A proline in a short helical stretch, just past a pair of aspartates, is the landmark of the site on our target, an HPt domain-containing protein from Cellulosimicrobium. Nearby lie a glycine-rich loop and several hydrophobic side chains.

The target sequence is: MTADAGGDVGDELDEALTVLRRRARARNAARVDEISRLLGIGPGGAGSASPEAVLAAAALCHAIAGSAGTFGDDETTEEARALERTLRSDDLPSVAPSLRRLRELTGEPGNDASPES

The starting antibody Fv is: VH: DVQLQESGPSLVKPSQTLSLTCSVTGDSITSRHWSWIRKFPGNRLEYMGYVYYGEPLVYNPSLKSRISITRDTSKNQYYLDLNSVTTEDTATYYCANTALRYWGQGTLVTVSA VL: DIVLTQSPATLSVTPGNSVSLSCRASQSVYNSLHWYQQKSHESPRLLIKAASTLESGIPSRFSGSGSGTDFTLSINSVETEDFGMYFCQQRNFYQVTFGGGTKLEIK

Folding the sequences together gives this model.
Amino acid sequence: MTADAGGDVGDELDEALTVLRRRARARNAARVDEISRLLGIGPGGAGSASPEAVLAAAALCHAIAGSAGTFGDDETTEEARALERTLRSDDLPSVAPSLRRLRELTGEPGNDASPES
Amino acid sequence: DVQLQESGPSLVKPSQTLSLTCSVTGDSITSRHWSWIRKFPGNRLEYMGYVYYGEPLVYNPSLKSRISITRDTSKNQYYLDLNSVTTEDTATYYCANTALRYWGQGTLVTVSA
Amino acid sequence: DIVLTQSPATLSVTPGNSVSLSCRASQSVYNSLHWYQQKSHESPRLLIKAASTLESGIPSRFSGSGSGTDFTLSINSVETEDFGMYFCQQRNFYQVTFGGGTKLEIK
Repeated sequence: MTADAGGDVGDELDEALTVLRRRARARNAARVDEISRLLGIGPGGAGSASPEAVLAAAALCHAIAGSAGTFGDDETTEEARALERTLRSDDLPSVAPSLRRLRELTGEPGNDASPES
Repeated sequence: DVQLQESGPSLVKPSQTLSLTCSVTGDSITSRHWSWIRKFPGNRLEYMGYVYYGEPLVYNPSLKSRISITRDTSKNQYYLDLNSVTTEDTATYYCANTALRYWGQGTLVTVSA
Repeated sequence: DIVLTQSPATLSVTPGNSVSLSCRASQSVYNSLHWYQQKSHESPRLLIKAASTLESGIPSRFSGSGSGTDFTLSINSVETEDFGMYFCQQRNFYQVTFGGGTKLEIK
């Protein structure tokens, strides 16, 4: 490997990893949108869900944690795991604030994703 | 065997801050989420809110600007501060876990000049 | 906001008879509806969770049914220790609310 080739390859790898991280973050943001839809959280949402929808949302949390973990995004990983545990328990009032935090972690920096309150 | 006990003043003057303590025994305060509920004269119950990672989360919008819920893990206690009280805040105050399975015995707080 | 409407406000019953208490939600809460008993000078006691699951230590004469918006607490063969206030309570992802209560009293 030449120094020029090594430098060029290193820059291209860094750019590719940046693109992959952006795609993973965007996919996880879409998963957060689907969790919100399943749980009826958001504008015009009822804030209630069937047991089946809750289980589906928990599975999406699991997928978020796995994807974020692959790219070393520890904060998103831990928040997604915490939300999954909350959804599998009877601690439903904690779901909306946890989901708000997860949306912030998967969204664009500086965007205000204020919860409906 | 989880037990909760409310403590604090039984009489508070209007415009002052109502401050209550919940002491928890039989479990670490860090192992659950903890909340405050009150019962008005006439038996109406109101969920006030709970603490989550140091941020108070309030489910009643009328309380949002006045309420603070905090904790002290070294004392195994959590707290309610309700600012700018009026006679309409007269109630029996309960501490409870967020799932509302474990409740304190309740403490009556009267707001009166 | 989810409003829980309990009826009747007061229910007079002779011990040994069976009763049903109603709770109606203003919008669907699925099965996230819970029942509490509160006797004078006591804190609320959980009876039924998730519409129909009997809490450990609660007598089997208590049962819950319903889903969505219409819920019933049934007490089969009321005993003297059952008199007091009964509240329904819902939890969703935005709020916790209580019904106005039903007073169960001796006839």

Every structure and effect here comes from a prediction, so real binding may differ. Numbering runs sequentially along each chain. Binder residues carry the label VH or VL, and all others belong to the target.

At the start, VH Y50, VL R91 and VL V96 surround that proline, P93, while VL positions 30 and 92 to 94 meet the loop. Each variant is compared with the baseline, the best design so far.

We begin with VL F93->Q, and predicted affinity falls sharply. This CDR-L3 phenylalanine sits among L39, I41, L92 and V95, touches G47, S48 and A49, and makes a backbone hydrogen bond with G47. With glutamine, no reliable complex emerges. A polar amide is probably a poor partner for such greasy neighbours.

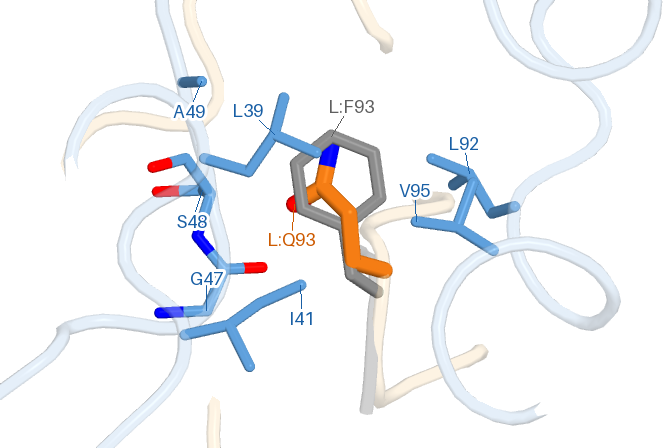
VL F93->Q beside L39, I41, L92 and V95, with the old side chain gray, the new one orange and target residues blue. Dashes in these pictures mark polar contacts in a single prediction; a bond that most other predictions lack is treated as absent in the text.

VL Y30->G, in CDR-L1, gives a much poorer predicted binder. The tyrosine lies against S48, A49 and S50, and without it the binding position becomes uncertain. Glycine offers no side chain to cover this stretch and may also loosen the CDR.

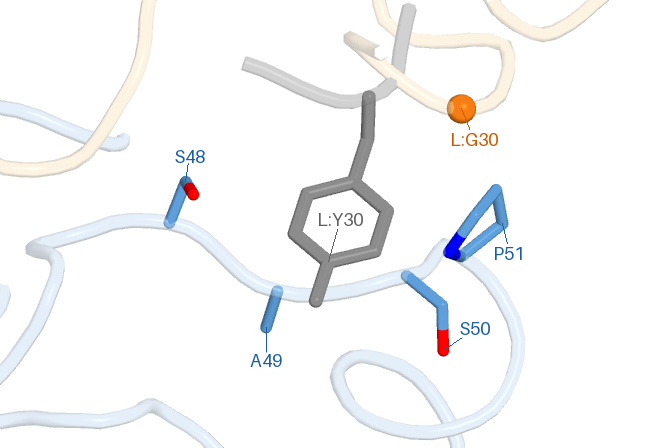
VL Y30->G beside S48, A49, S50 and P51.

The pair VL F93->H and VL Y94->T underperforms in silico. Histidine puts a polar ring by the hydrophobic cluster. Threonine shortens a residue that rests on I41, A46 and G47 and hydrogen-bonds to the G42 backbone. The new contacts are uncertain, and either mutation could be responsible.

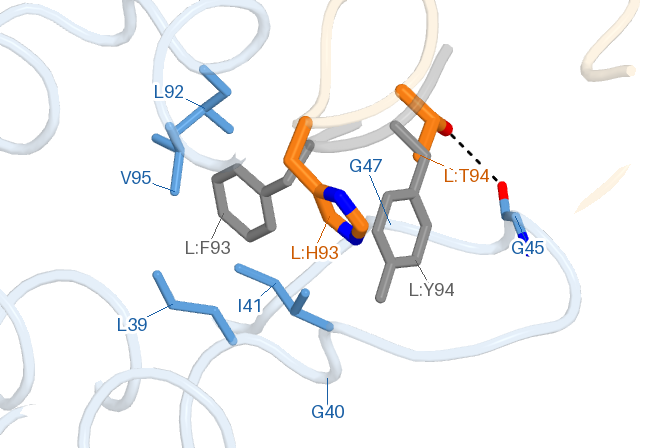
VL F93->H and VL Y94->T near L39, I41, G47, L92 and V95.

With VH Y59->E, predicted affinity is essentially unchanged. Neither side chain at this CDR-H2 position touches the target consistently. Elsewhere, VL N92 loses its hydrogen bond to S48 at no evident cost. We keep the tyrosine.

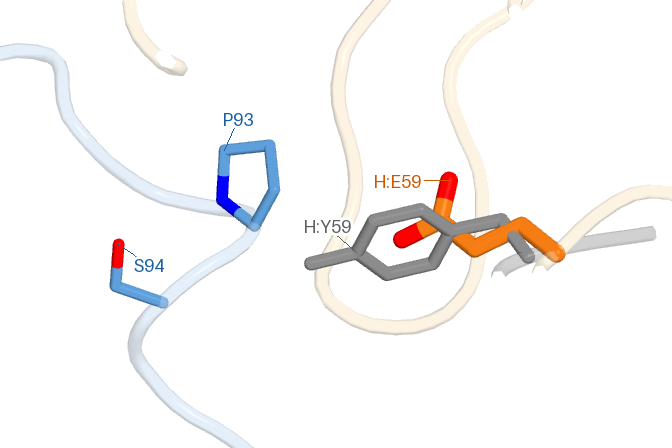
VL-partnering chain mutation VH Y59->E near P93 and S94.

VL R91->Q performs about equally in silico. Arginine forms a salt bridge with D90 and leans on P93; glutamine gives up the bridge but packs against L92 and P93. The VL N92 bond to S48 disappears again. The charge pair seems dispensable here, or the new packing offsets its loss. The baseline stands.

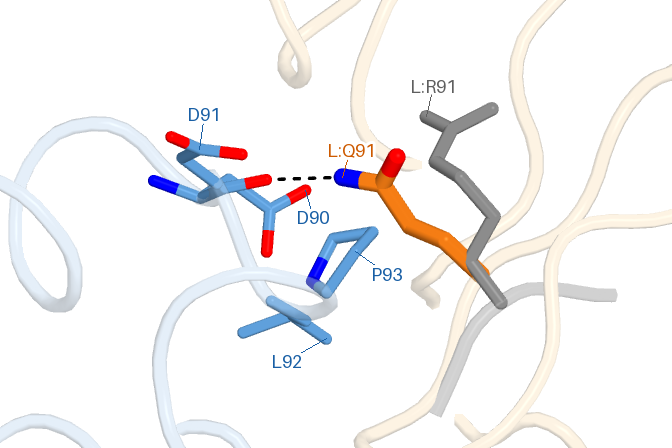
VL R91->Q beside D90, D91, L92 and P93.

VL F93->Y brings a large drop in predicted affinity. Only a hydroxyl is added, yet the phenylalanine's snug fit gives way to an uncertain pose. Plausibly, the pocket of L39, I41, L92 and V95 lacks either room or a bonding partner for that group.

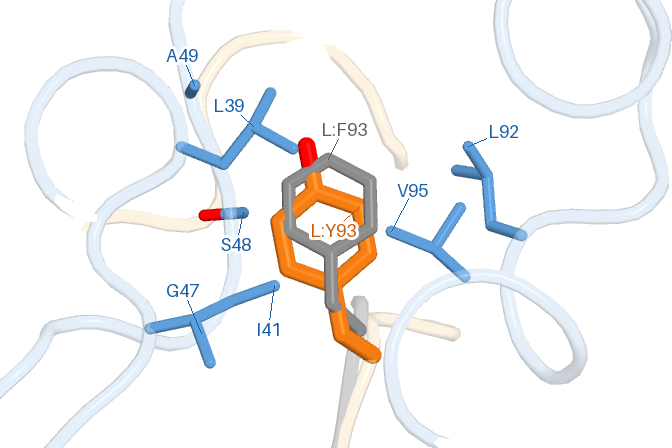
VL F93->Y among L39, I41, L92 and V95.

Combining VH H33->F with VL N92->D makes a far poorer predicted binder. Phenylalanine cannot reproduce the CDR-H1 histidine's hydrogen bond to D91. Aspartate brings negative charge to where asparagine meets G47 and S48, near backbone carbonyls. Both are possible liabilities, and with no dependable pose we cannot separate them.

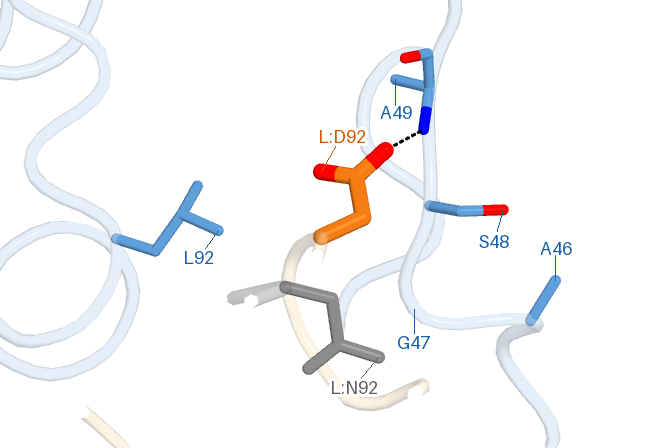
VL N92->D beside A46, G47, S48 and A49.

When VL N31->Y accompanies VL N92->T, predicted affinity falls. The first mutation adds a bulky ring where asparagine only grazes P51; the second puts a branched side chain against G47 and S48. Crowding is conceivable, but the complex is too uncertain to show a cause.

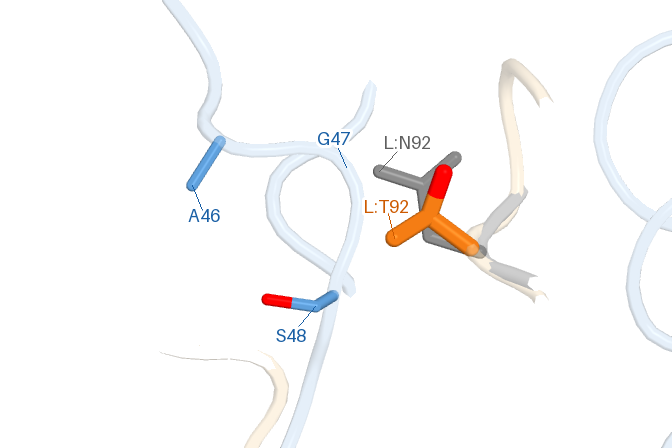
VL N92->T beside A46, G47 and S48.

VL R91->G with VL F93->W also underperforms in silico. Glycine removes the side chain that reaches D90 and P93, while tryptophan asks the hydrophobic pocket to accept a larger ring. No convincing arrangement results, and the loss could come from either.

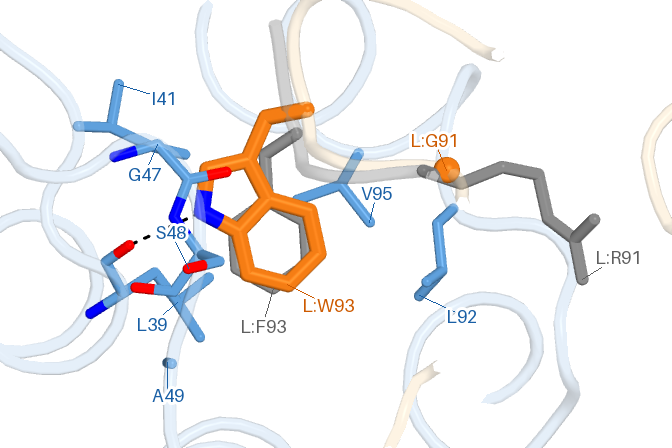
VL F93->W and VL R91->G near L39, I41, G47, L92 and V95.

VL Y30->T is a poorer predicted binder, though the penalty is milder than with glycine. The tyrosine's contacts with S48, A49 and S50 again yield to an uncertain pose. A small side chain apparently cannot replace the ring's broad surface.

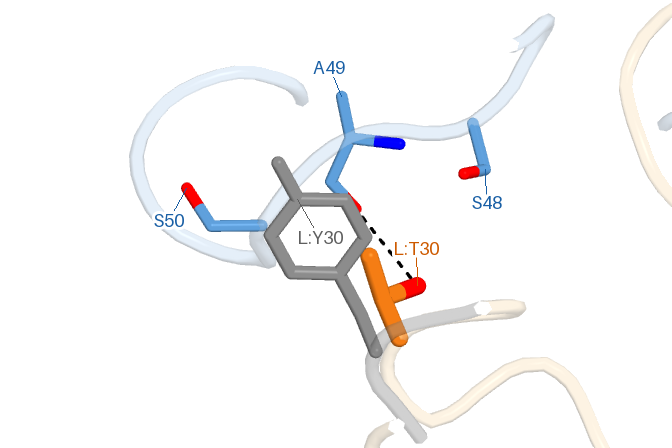
VL Y30->T beside S48, A49 and S50.

Introducing VH E55->R and VL Y94->R together lowers predicted affinity. The CDR-H2 mutation turns a glutamate that brushes target R100 into a like charge, which could repel it. The other replaces the ring lying on I41, A46 and G47 with a flexible, charged chain. The pose is unreliable, so these remain hypotheses.

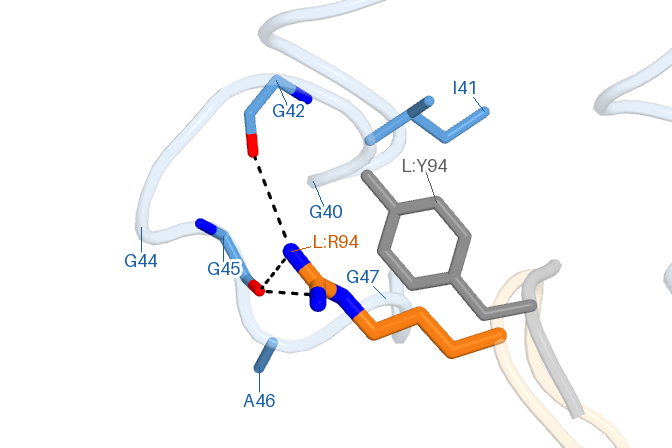
VL Y94->R beside I41, G42, A46 and G47.

With VH Y50->M and VL S32->R, predicted affinity rises greatly. Methionine in CDR-H2 keeps the packing on P93 but gives up the tyrosine's hydrogen bond to its backbone. In CDR-L1, serine scarcely reaches L92, whereas arginine packs against it and hydrogen-bonds to the A49 backbone. That longer reach, linking both sides of the site, is an appealing explanation, although neither mutation is tested alone.

The neighbours adjust too. VL Y30 shifts from S48 to P51, VL Y94 gains A96 but loses its bond to G42, and VL N92 loses its bond to S48. Both mutations enter the baseline.

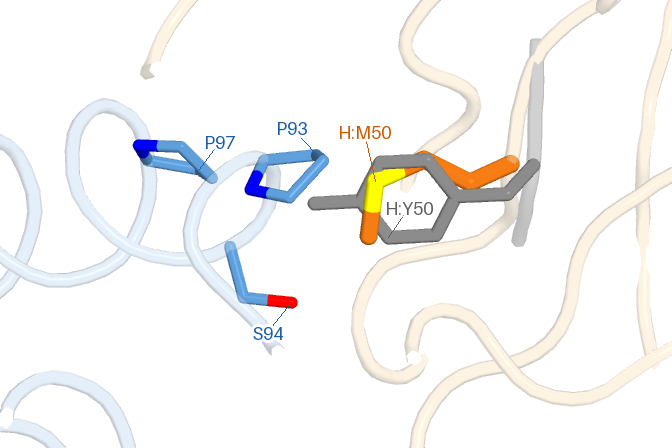
VH Y50->M beside P93, S94 and P97.

On that background, VH R101->S with VL F93->I gives a better predicted binder. The CDR-H3 position has no lasting target contact before or after. Isoleucine drops S48 and A49 but retains L39, I41, G47, L92 and V95, along with the backbone bond to G47. The pocket thus appears to accept a compact nonpolar residue without needing a ring.

Meanwhile, VL R32 packs on D90 and takes over the salt bridge from VL R91, and VL Y94 regains its G42 bond while leaving A96. We cannot apportion the credit, and both mutations carry forward.

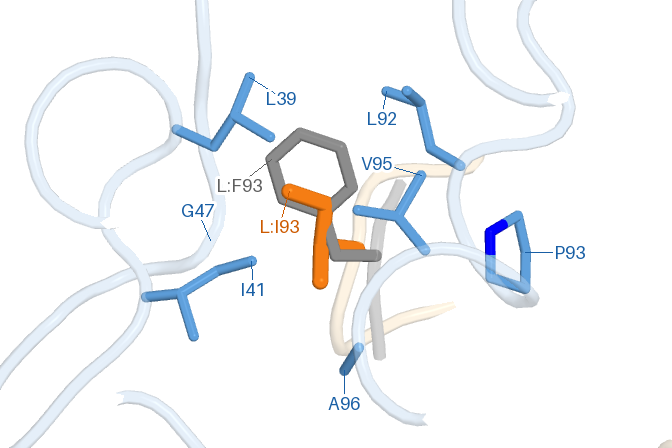
VL F93->I among L39, I41, G47, L92 and V95.

VH Y59->R paired with VL Y94->L underperforms the baseline in silico. The VH tyrosine now skims P93, A96 and P97, whereas arginine makes no stable contact. Leucine keeps A46 and G47 but loses I41 and, lacking a hydroxyl, makes no hydrogen bond to G42. Either loss may matter, and both tyrosines stay.

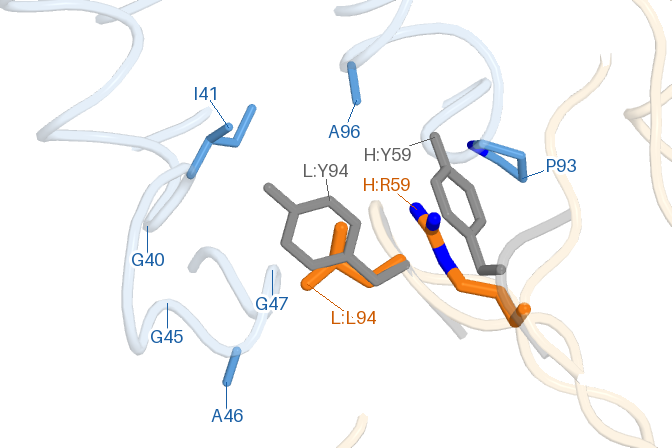
VL Y94->L and VH Y59->R near I41, A46, G47, P93 and A96.

VH T98->N, in CDR-H3, raises predicted affinity. Threonine hardly reaches D91, while asparagine's longer amide hydrogen-bonds to it, a natural pairing with a carboxylate. VH Y59 also settles onto P93 and bonds to its backbone. The gain belongs to this single mutation, probably through both effects, and it joins the baseline.

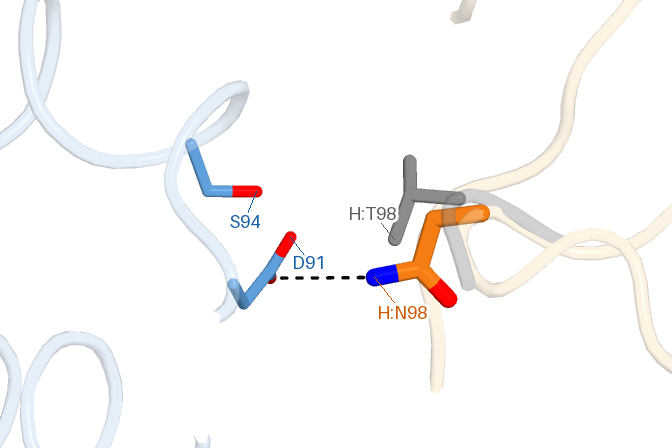
VH T98->N beside D91 and S94.

VH Y52->I with VL Y30->D is a much poorer predicted binder. Isoleucine in CDR-H2 preserves the tyrosine's contacts with S94 and P97, but aspartate loses A49 and S50, keeping only P51. New packing by VH H33 and VH M50 on S94, and by VH Y53 on S98, does not compensate. The earlier results at VL 30 make that position the likelier cause, without clearing the VH mutation.

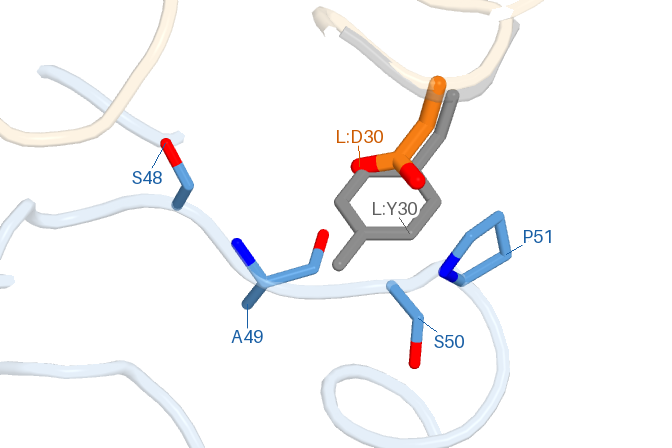
VL Y30->D beside S48, A49, S50 and P51.

The best design therefore carries VH Y50->M, VH T98->N, VH R101->S, VL S32->R and VL F93->I. It far outperforms the start in silico, with a confidently modelled interface.

Its sequence is: VH: DVQLQESGPSLVKPSQTLSLTCSVTGDSITSRHWSWIRKFPGNRLEYMGMVYYGEPLVYNPSLKSRISITRDTSKNQYYLDLNSVTTEDTATYYCANNALSYWGQGTLVTVSA VL: DIVLTQSPATLSVTPGNSVSLSCRASQSVYNRLHWYQQKSHESPRLLIKAASTLESGIPSRFSGSGSGTDFTLSINSVETEDFGMYFCQQRNIYQVTFGGGTKLEIK

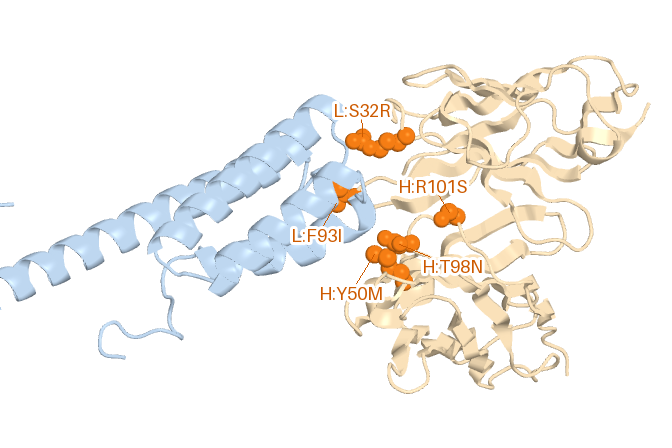
The whole final complex, with the target pale blue, the binder pale orange and side chains that differ from the start as orange spheres.

So what does this target want? The predictions favor a nonpolar side chain at VL 93, isoleucine or phenylalanine, set against I41, L92 and V95 with its backbone bonded to G47. They favor tyrosine at VL 30 over A49, S50 and P51. Tyrosine at VL 94 and asparagine at VL 92 also suit the loop, though their replacements are tested only in pairs.

On the acidic side, the models favor an amide at VH 98 for D91, and the best design uses arginine at VL 32 to reach both D90 and the A49 backbone. VH M50, VH Y59 and VL R91 cover P93, while VH Y52 and VH L57 cover P97.

The predictions argue against polar groups at VL 93, small side chains at VL 30 and, more tentatively, stripping the ring from VL 94. The salt bridge from VL 91 and the hydrogen bond to S48 appear expendable.